Engineer: The target is bacterial ribosome-binding factor A: MSRDFSRTVRVADQIQRELALLIQNEIMDPRVGMVTLTGVEVTRDYAYAKVFYTTLGGDENIQLVEEGLKHAAGFLRSQLAGKIRLRVVPQLQFVYDESVERGMKLSRLIDEAVGKA
The starting antibody Fv, with heavy (H:) and light (L:) chains each numbered sequentially, is: VH: EVQLQESGPSLVKPSQTLSLTCSVTGDSVTNIAFSWIRKFPGNKLEYMGYIRSNGGTYYHPSLKSRISITRDTSKNQHYLQLSSVTTEDTATYYCANARFQYWGEGTLVTVSA VL: DIVLTQSPATLSVTPGDSVSLSCRASQSVRLFLHWYQQKSHESPRLLIKYASTLESGIPSRFSGSGSGTDFTLSINSVETEDFGMYFCQQIDSLPYTFGGGTKLEIK

Co-folded model of the target and the binder:
């Protein structure tokens, strides 16, 4: 039980690092260039990986980035297969990380309340 | 961190093929997608094309009949070939990564009789 | 091909002045516009990506704004190391294209 949890966390961390490198170095699509990965969660059976991300320019660019990631998903999964040691590479599900956006909004509201210039 | 370096002949005669190499070094350098860009006398920049890690290419339509971009992944090198050159191909040639964050130092190629 | 028109062609200023450089596209490029600095005998240096995002390691006196067809690079309080050429590049559609440049020079 604890050994399986620890392995899924290590696999998730590896997936995040490898995807970040692929996005930086191997994807020409400029829409994908706006992405920052914030975390990865992998199912216990390794069938699926949720890949959390934020975008440059905030939520108004989410649709553009979603289209770019959907277009690149097959390539990213294929390249990931050569870099990780799993029998079956997880299917990638890209999910916008609303927690980062929410945190920035709260910080702005706090700054305004204390009269920060 | 990635470092790029262009190399090749600085002088090429008209009608010959210009051949340049982009060498890549840095941490965990593997199958990186790269662009070729050139700067003419007079400060005009032209995007020439790219090659992806899977070997897929794009070429500027005006160059498509004369250009070839290839790679050797075992050497971390990318190659530009431009055939049938004229004096109008005199330029400084750069390679750059997919995000245009890293550029080589550039290499001046002069085409003259 | 999308044409990028930069103005002015040359901008003469004294260190400490604040300046704005213009890039105008022949059709919308949305936010897909980069700005570069290029000094004599150097390669281009990415300053601003996606119209308004400052590249890592670039001084905060540089900023970018605009979307669609009209873009501006601003330099607040020009320093002596800022003199040189500035180019915009659109990455919305292939072939990617560059503007003709603005030369920032000392008055």
């Amino acid at each position: 039980m604890s050994r399986d949890f620890s392995r899924t966390v290590r696999v998730a961390d590896q997936i995040q690092r490898e995807l970040a490198l692929l996005i930086q170095n191997e994807i020409m699509d400029p829409r994908v260039g706006m992405v920052t990965l914030t975390g990865v969660e992998v199912t216990r059976d390794y069938a699926y990986a949720k890949v959390f991300y934020t975008t440059l320019g905030g939520d108004e660019n989410i649709q553009l980035v979603e289209e770019g990631l959907k277009h690149a998903a097959g390539f990213l999964r294929s390249q990931l297969a050569g870099k990780i040691r799993l029998r079956v590479v997880p299917q990638l599900q890209f999910v916008y990380d609303e927690s980062v956006e929410r945190g920035m909004k709260l910080s702005r509201l706090i700054d305004e309340a204390v009269g920060k210039a | 961190e990635v470092q790029l370096q262009e190399s090749g002949p600085s002088l090429v005669k008209p009608s010959q093929t210009l051949s340049l190499t982009c060498s890549v070094t840095g941490d965990s350098v593997t199958n990186i997608a790269f662009s070729w860009i050139r700067k003419f006398p007079g400060n005009k920049l032209e995007y020439m094309g790219y090659i992806r890690s899977n070997g897929g290419t794009y070429y500027h339509p005006s160059l498509k009949s004369r250009i070839s971009i290839t790679r050797d992944t075992s050497k971390n090198q990318h190659y530009l070939q431009l055939s049938s050159v004229t004096t109008e191909d005199t330029a400084t040639y750069y390679c750059a990564n997919a995000r245009f964050q890293y550029w080589g130092e550039g290499t001046l190629v002069t085409v003259s009789a | 091909d999308i044409v990028l028109t930069q103005s002015p062609a040359t901008l003469s200023v004294t260190p400490g002045d604040s300046v704005s450089l213009s890039c105008r596209a022949s059709q919308s490029v949305r936010l897909f516009l980069h700005w570069y600095q290029q000094k004599s005998h150097e390669s281009p240096r990415l300053l601003i990506k996606y119209a308004s995002t400052l590249e890592s390691g670039i001084p905060s006196r540089f900023s970018g704004s605009g979307s669609g067809t009209d873009f501006t690079l601003s330099i607040n309080s020009v320093e002596t190391e800022d003199f040189g050429m500035y180019f915009c590049q659109q990455i919305d559609s292939l072939p990617y294209t560059f503007g003709g440049g603005t030369k920032l020079e000392i008055k």

Analyst: Every structure here, and every rise, fall or lack of change in affinity, is computed rather than measured.

Engineer: What does H:N54T do? In CDR-H2, H:Asn54 rests against the target's Phe75.

Analyst: Predicted affinity is essentially unchanged, so the starting design remains the running best. Threonine also touches Phe75, suggesting that either small polar side chain serves.

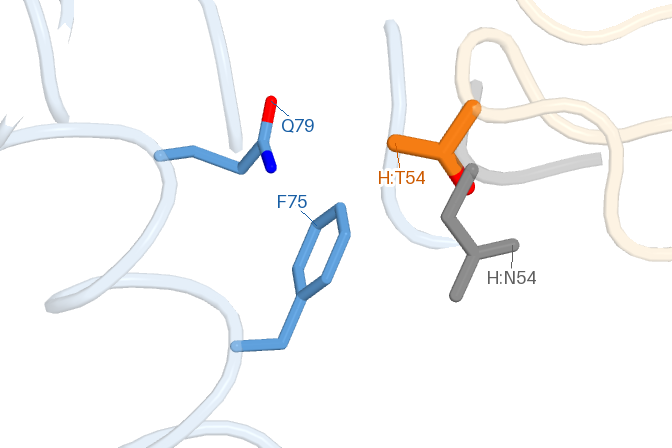
H:N54T near Phe75 and Gln79, with the old side chain gray, the new one orange and target residues blue. Dashes in these pictures mark polar contacts in a single prediction; the text goes by what most predictions agree on, which may be fewer bonds.

Engineer: And L:T53F+L:I91L? L:Thr53 in CDR-L2 touches the target's Leu56, and L:Ile91 in CDR-L3 meets its Pro30.

Analyst: The pair is predicted to boost binding and becomes the running best. L:Phe53 spans Leu56 and Gly57, and L:Leu91 keeps Pro30, though H:Arg99 loses a hydrogen bond to the Ile23 backbone. Broader nonpolar coverage may help, but neither mutation is isolated.

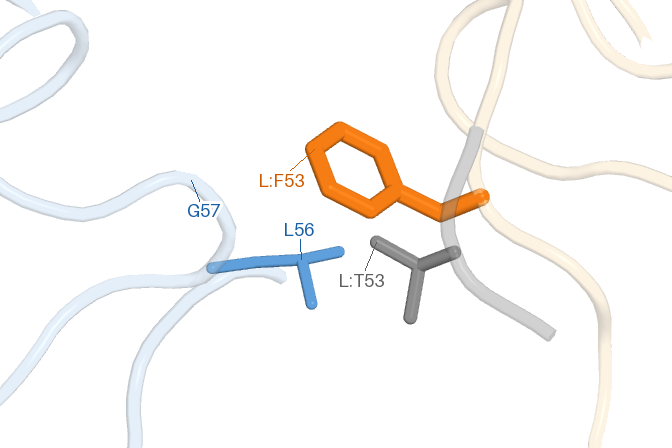
L:T53F beside target Leu56 and Gly57.

Engineer: What about H:R99K+H:Q101N+L:F53T? In CDR-H3, H:Arg99 hydrogen-bonds to the Ile27 backbone and touches Gly33, while H:Gln101 bonds to Gln24. L:Phe53 covers Leu56 and Gly57.

Analyst: Predicted affinity decreases. Lysine only leans on Gln24, asparagine has no stable contact, and threonine grazes Leu56. All are shorter replacements, and any could be responsible.

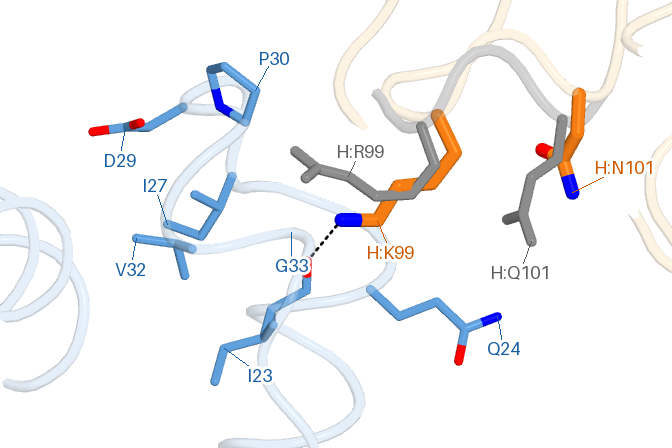
H:R99K+H:Q101N near target Gln24, Ile27 and Gly33.

Engineer: Suppose we take H:R99W+L:R30Y. H:Arg99 has that Ile27 bond, and L:Arg30 in CDR-L1 only brushes Leu64.

Analyst: This is predicted to diminish binding greatly. Tryptophan bonds to the Ile23 and Gln24 backbones and lies along Ile27 through Pro30, while tyrosine makes no lasting contact. The Ile27 hydrogen bond disappears, which may matter more than the added packing.

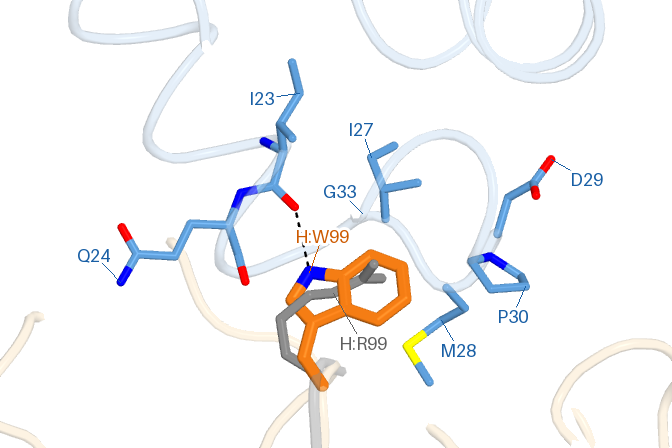
H:R99W among target Ile23, Gln24 and Ile27 through Pro30.

Engineer: How does H:I32Q+H:Y50W+H:R52L fare? H:Ile32 in CDR-H1 touches Asn25, and its backbone bonds to Glu26. In CDR-H2, H:Tyr50 meets Met28 and H:Arg52 meets Phe75.

Analyst: Predicted affinity increases, making this the running best. Glutamine keeps Asn25, tryptophan keeps Met28, and leucine skims Glu26 and Met28. H:Phe100 now reaches Met28, although backbone bonds from H:32 and H:Ser53 to Glu26 go. Glutamine may suit its polar neighbor better, but the credit is unassigned.

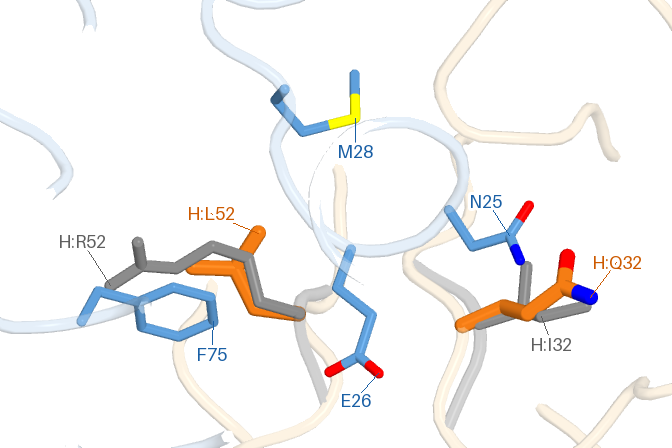
H:I32Q+H:R52L with target Asn25, Glu26, Met28 and Phe75.

Engineer: Consider H:A33Y+H:R99Q+L:F32L. H:Ala33 shares a backbone hydrogen bond with Asn25 and sits against Glu26 and Met28. H:Arg99 holds Ile27 and touches Gln24 and Gly33. L:Phe32, in CDR-L1, covers Pro30, Arg31 and Met34.

Analyst: Predicted affinity decreases sharply, and no reliable binding arrangement emerges. Tyrosine might crowd alanine's close backbone approach, but the other mutations could equally be the cause.

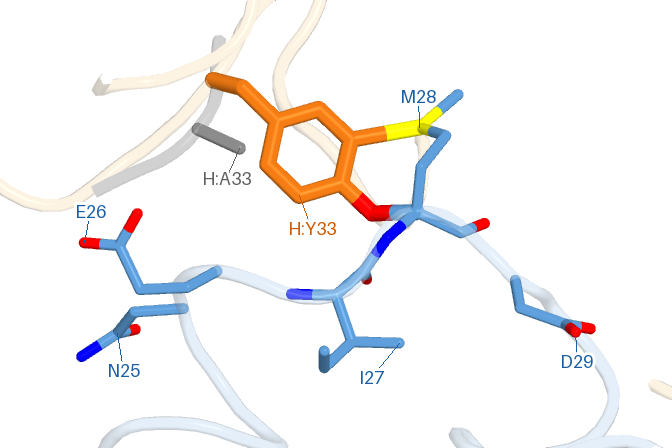
H:A33Y beside target Asn25, Glu26 and Met28.

Engineer: What happens with H:N31D+H:L52W+L:F53M? H:Asn31 in CDR-H1 grazes Glu26 and Lys83, H:Leu52 skims Glu26 and Met28, and L:Phe53 covers Leu56 and Gly57.

Analyst: The variant is predicted to diminish binding. Aspartate forms a salt bridge with Lys83, and tryptophan bonds to the Glu26 backbone and touches Phe75. Methionine keeps only Leu56, and H:Asn54 leaves Phe75. Exposed polar bonds compete with water, so the gains may not repay the lost packing.

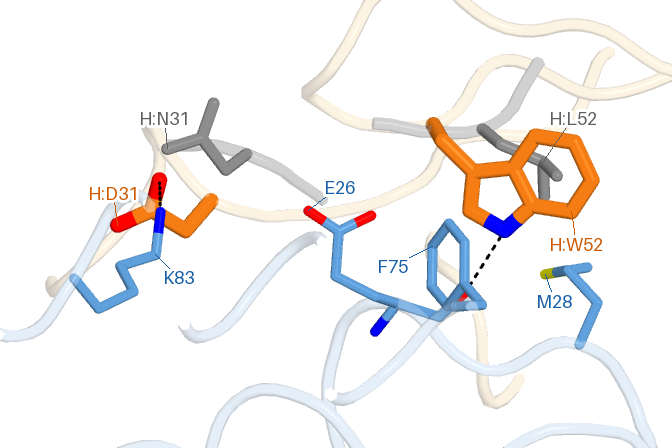
H:N31D+H:L52W near target Glu26, Phe75 and Lys83.

Engineer: And H:N54K+L:L31W? H:Asn54 rests on Phe75, while L:Leu31 in CDR-L1 lightly touches Met34, Asn61 and Leu64.

Analyst: There is a large decrease in predicted affinity. The complex is too uncertain to read contacts from, so poor accommodation of either larger side chain is only a guess.

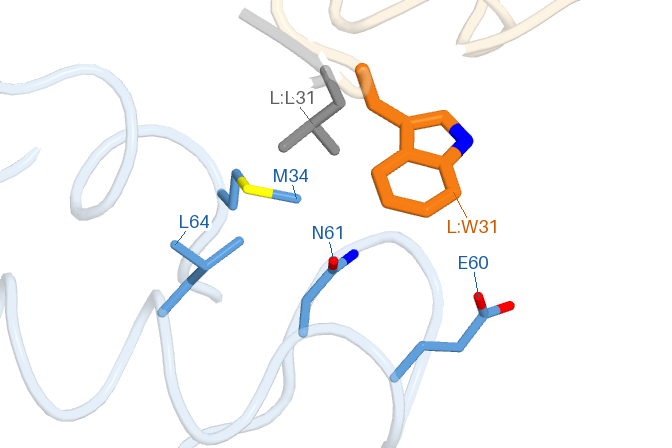
L:L31W near target Met34, Asn61 and Leu64.

Engineer: What of H:R99F alone? The arginine touches Gln24 and Gly33 and bonds to the Ile27 backbone.

Analyst: It is predicted to diminish binding severely, leaving no dependable placement. Phenylalanine's side chain cannot donate hydrogen bonds, which points to arginine's backbone grip as important.

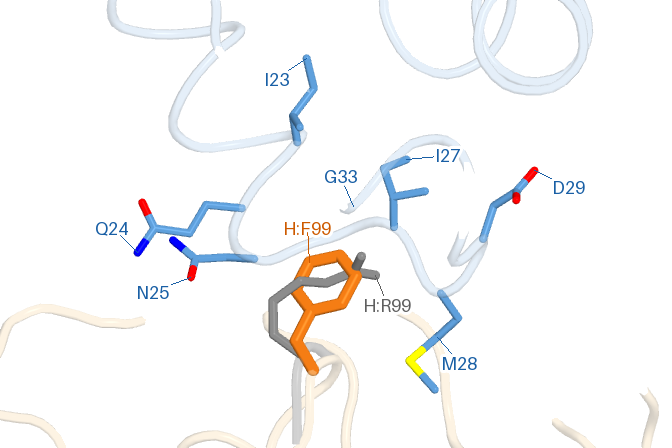
H:R99F near target Gln24, Ile27 and Gly33.

Engineer: H:W50Y restores the original residue where H:Trp50 lies against Met28. What follows?

Analyst: Predicted affinity holds about level, and the running best keeps tryptophan. Tyrosine also meets Met28, so either ring seems adequate. The earlier gain therefore probably owes more to H:I32Q, H:R52L or both.

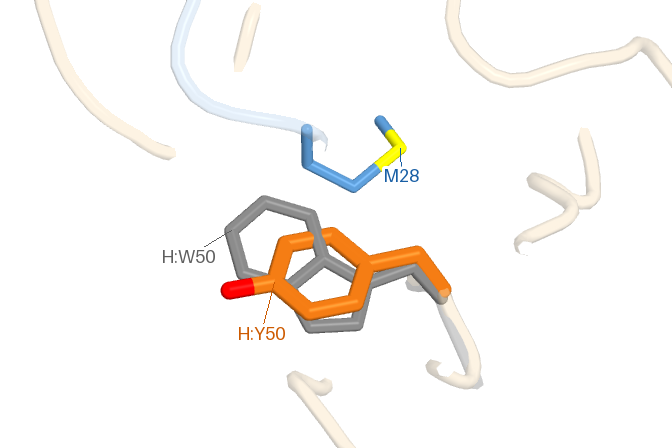
H:W50Y against target Met28.

Engineer: Take H:S35A+H:S53T+H:Q101E. H:Ser35 grazes Met28, H:Ser53 in CDR-H2 sits against Glu26 and hydrogen-bonds to it and Gln79, and H:Gln101 brushes Gln24.

Analyst: Predicted affinity decreases steeply. Threonine retains only the Glu26 bond, while alanine and glutamate make no steady contact. H:Arg99 regains Ile23, but neighbors lose packing against Glu26, Met28 and Phe75. The fit appears to loosen, with no single culprit identified.

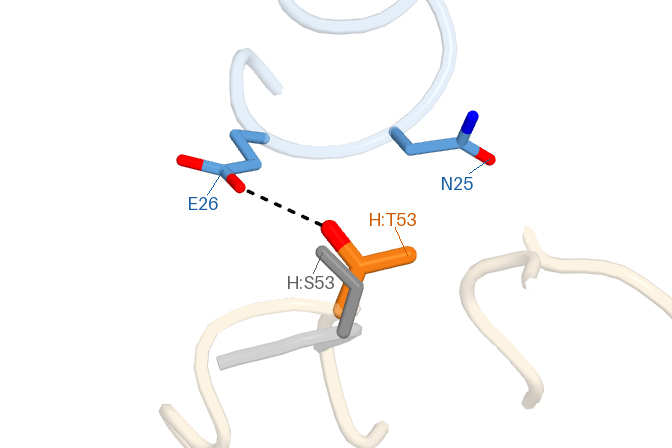
H:S53T near target Asn25 and Glu26, with the old binder overlaid on the new pose.

Engineer: How about L:F32N, replacing the ring that covers Pro30, Arg31 and Met34?

Analyst: That is predicted to diminish binding substantially. Asparagine scarcely reaches those residues, and L:Arg30 ends up near the target's like-charged Arg31. A small amide probably cannot replace the ring's fit against this largely nonpolar patch.

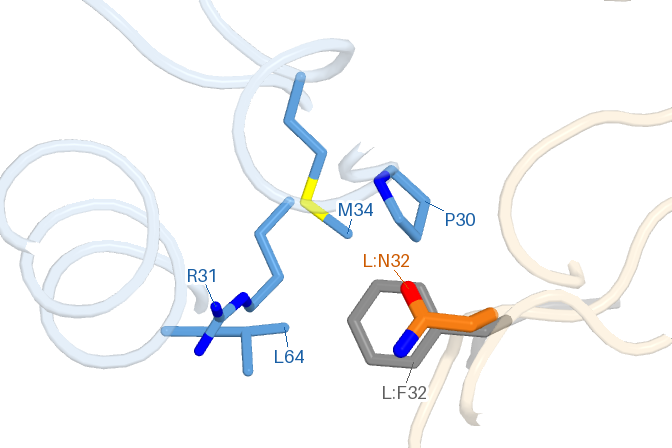
L:F32N with target Pro30, Arg31, Met34 and Leu64.

Engineer: And H:R99K+L:F32D? The arginine grips the Ile27 backbone, and the phenylalanine covers that same patch.

Analyst: Predicted affinity decreases drastically, and no trustworthy complex forms. Aspartate could in principle pair with Arg31, but the variant removes both the ring and arginine's hydrogen-bonding head, and their effects cannot be separated.

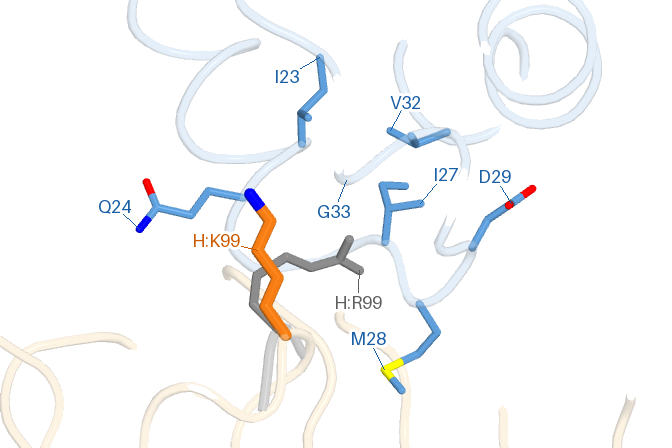
H:R99K near target Gln24, Ile27 and Gly33, with the variant overlaid on the earlier design's pose.

Engineer: What does H:V29I do? H:Val29, in CDR-H1, has no consistent contact with the target.

Analyst: It is predicted to boost binding and joins the running best. Isoleucine stays off the target too, but H:Asn31 gains a hydrogen bond to Lys83 and H:Ala98 now touches Asn25. The extra carbon may settle the loop, helping indirectly.

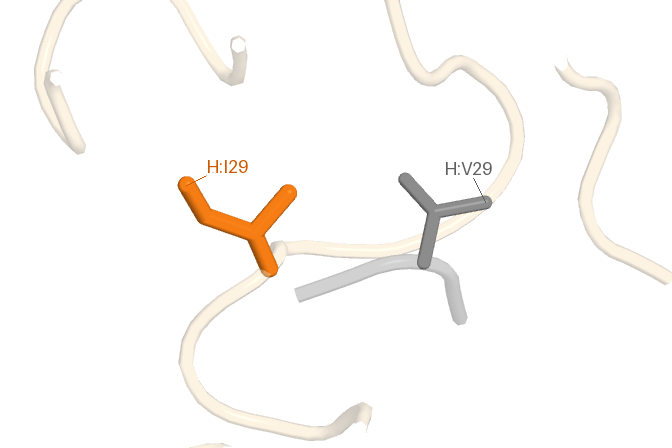
H:V29I with the old binder overlaid on the new pose and no target residue close enough to draw.

Engineer: Now H:R99W by itself? Here the arginine lies against Gln24 and bonds to the Gln24 and Ile27 backbones.

Analyst: Predicted affinity decreases by a wide margin. Tryptophan keeps the Gln24 bond and spreads over Ile27 through Pro30 and Gly33, but loses the Ile27 bond. The binder's contacts with Lys83, Phe75 and, through H:Ala98, Asn25 also go. Arginine's flexible reach seems to matter more than contact area.

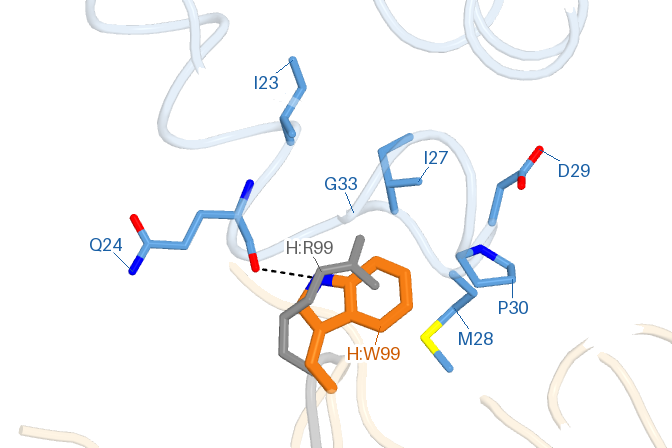
H:R99W along target Gln24, Ile27 through Pro30, and Gly33.

Engineer: What about H:T30I? H:Thr30 in CDR-H1 just brushes Glu26, Gln79 and Lys83.

Analyst: This mutation is predicted to diminish binding. Isoleucine makes no stable contact, and H:Asn31 loses its Lys83 bond. Threonine's hydroxyl plausibly suits these polar surroundings better.

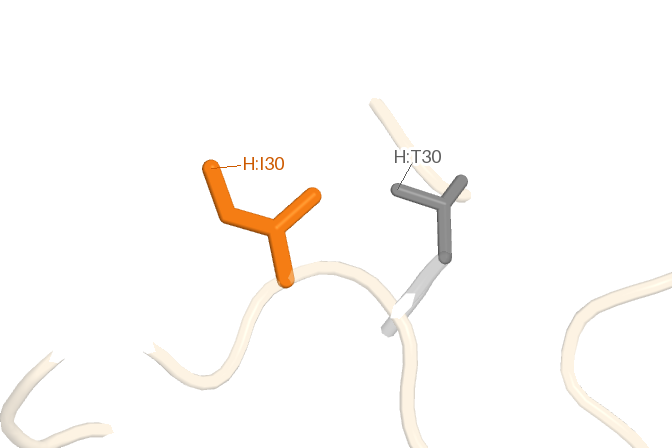
H:T30I with the old binder overlaid on the new pose and no target residue within drawing range.

Engineer: Consider H:Q32N+H:S35K. H:Gln32 lies against Asn25, and H:Ser35, at the end of CDR-H1, grazes Met28.

Analyst: Predicted affinity decreases heavily. Asparagine keeps Asn25 and lysine reaches Met28, but H:Ala33 loses Met28, H:Asn54 loses Phe75, and H:Arg99 loses its Ile27 bond. A long, charged residue beside methionine may be disruptive, though the shortened amide could contribute.

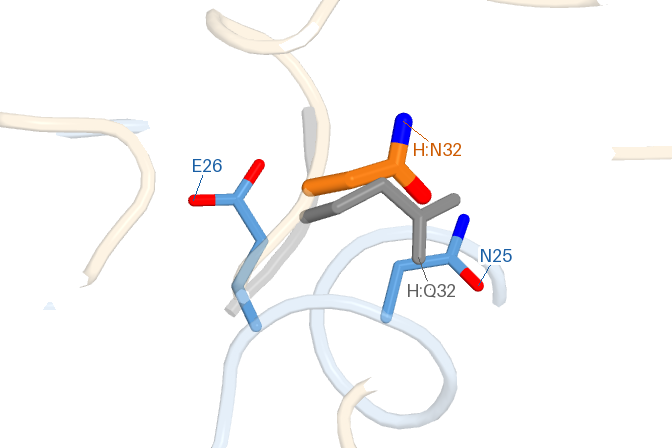
H:Q32N beside target Asn25 and Glu26.

Engineer: And L:F32Y? L:Phe32 now touches Pro30, Arg31, Met34 and Leu64.

Analyst: A large decrease in affinity is predicted. Tyrosine loses Leu64 and keeps the rest, which hardly explains so big an effect. Its hydroxyl may be cramped or poorly hydrated there.

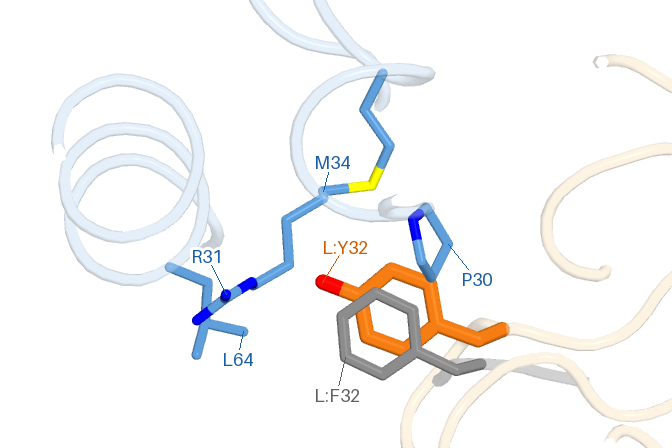
L:F32Y with target Pro30, Arg31, Met34 and Leu64.

Engineer: Which design is best overall?

Analyst: The one carrying H:V29I+H:I32Q+H:Y50W+H:R52L+L:T53F+L:I91L. Its predicted affinity is far above the starting design's, and its interface is modelled with confidence.
Its sequence is: VH: EVQLQESGPSLVKPSQTLSLTCSVTGDSITNQAFSWIRKFPGNKLEYMGWILSNGGTYYHPSLKSRISITRDTSKNQHYLQLSSVTTEDTATYYCANARFQYWGEGTLVTVSA VL: DIVLTQSPATLSVTPGDSVSLSCRASQSVRLFLHWYQQKSHESPRLLIKYASFLESGIPSRFSGSGSGTDFTLSINSVETEDFGMYFCQQLDSLPYTFGGGTKLEIK

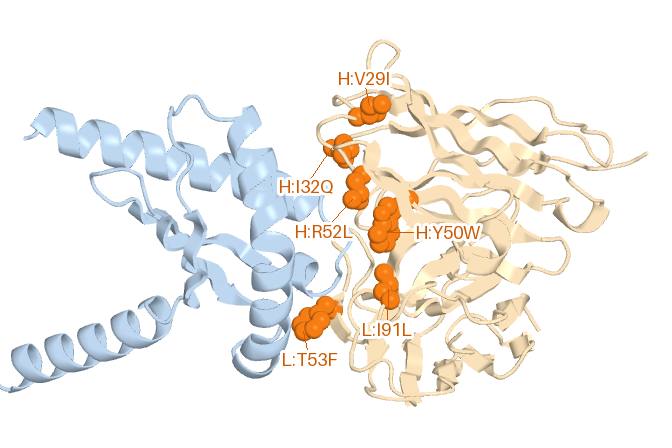
The final complex, with the target pale blue, the binder pale orange and the changed side chains as orange spheres.

Engineer: So what does this target want from a binder?

Analyst: The predictions favor a close grip on its Gln24 to Met34 stretch. That means arginine at H:99 to hydrogen-bond with the backbone, phenylalanine at L:32 over Pro30, Arg31, Met34 and Leu64, and either tyrosine or tryptophan at H:50 against Met28. L:Tyr50, never varied, bonds to the Pro30 backbone.

They also favor isoleucine at H:29, apparently as loop support, and small polar residues at H:30 and H:54. Evidence from combined mutations leans toward phenylalanine at L:53 over Leu56 and Gly57, leucine at L:91 and H:52, glutamine at H:32, and keeping H:Ala33, H:Ser35 and H:Ser53 small.

They disfavor aromatic rings at H:99, polar groups at L:32, even tyrosine's hydroxyl, and new contacts that come at the expense of the existing fit.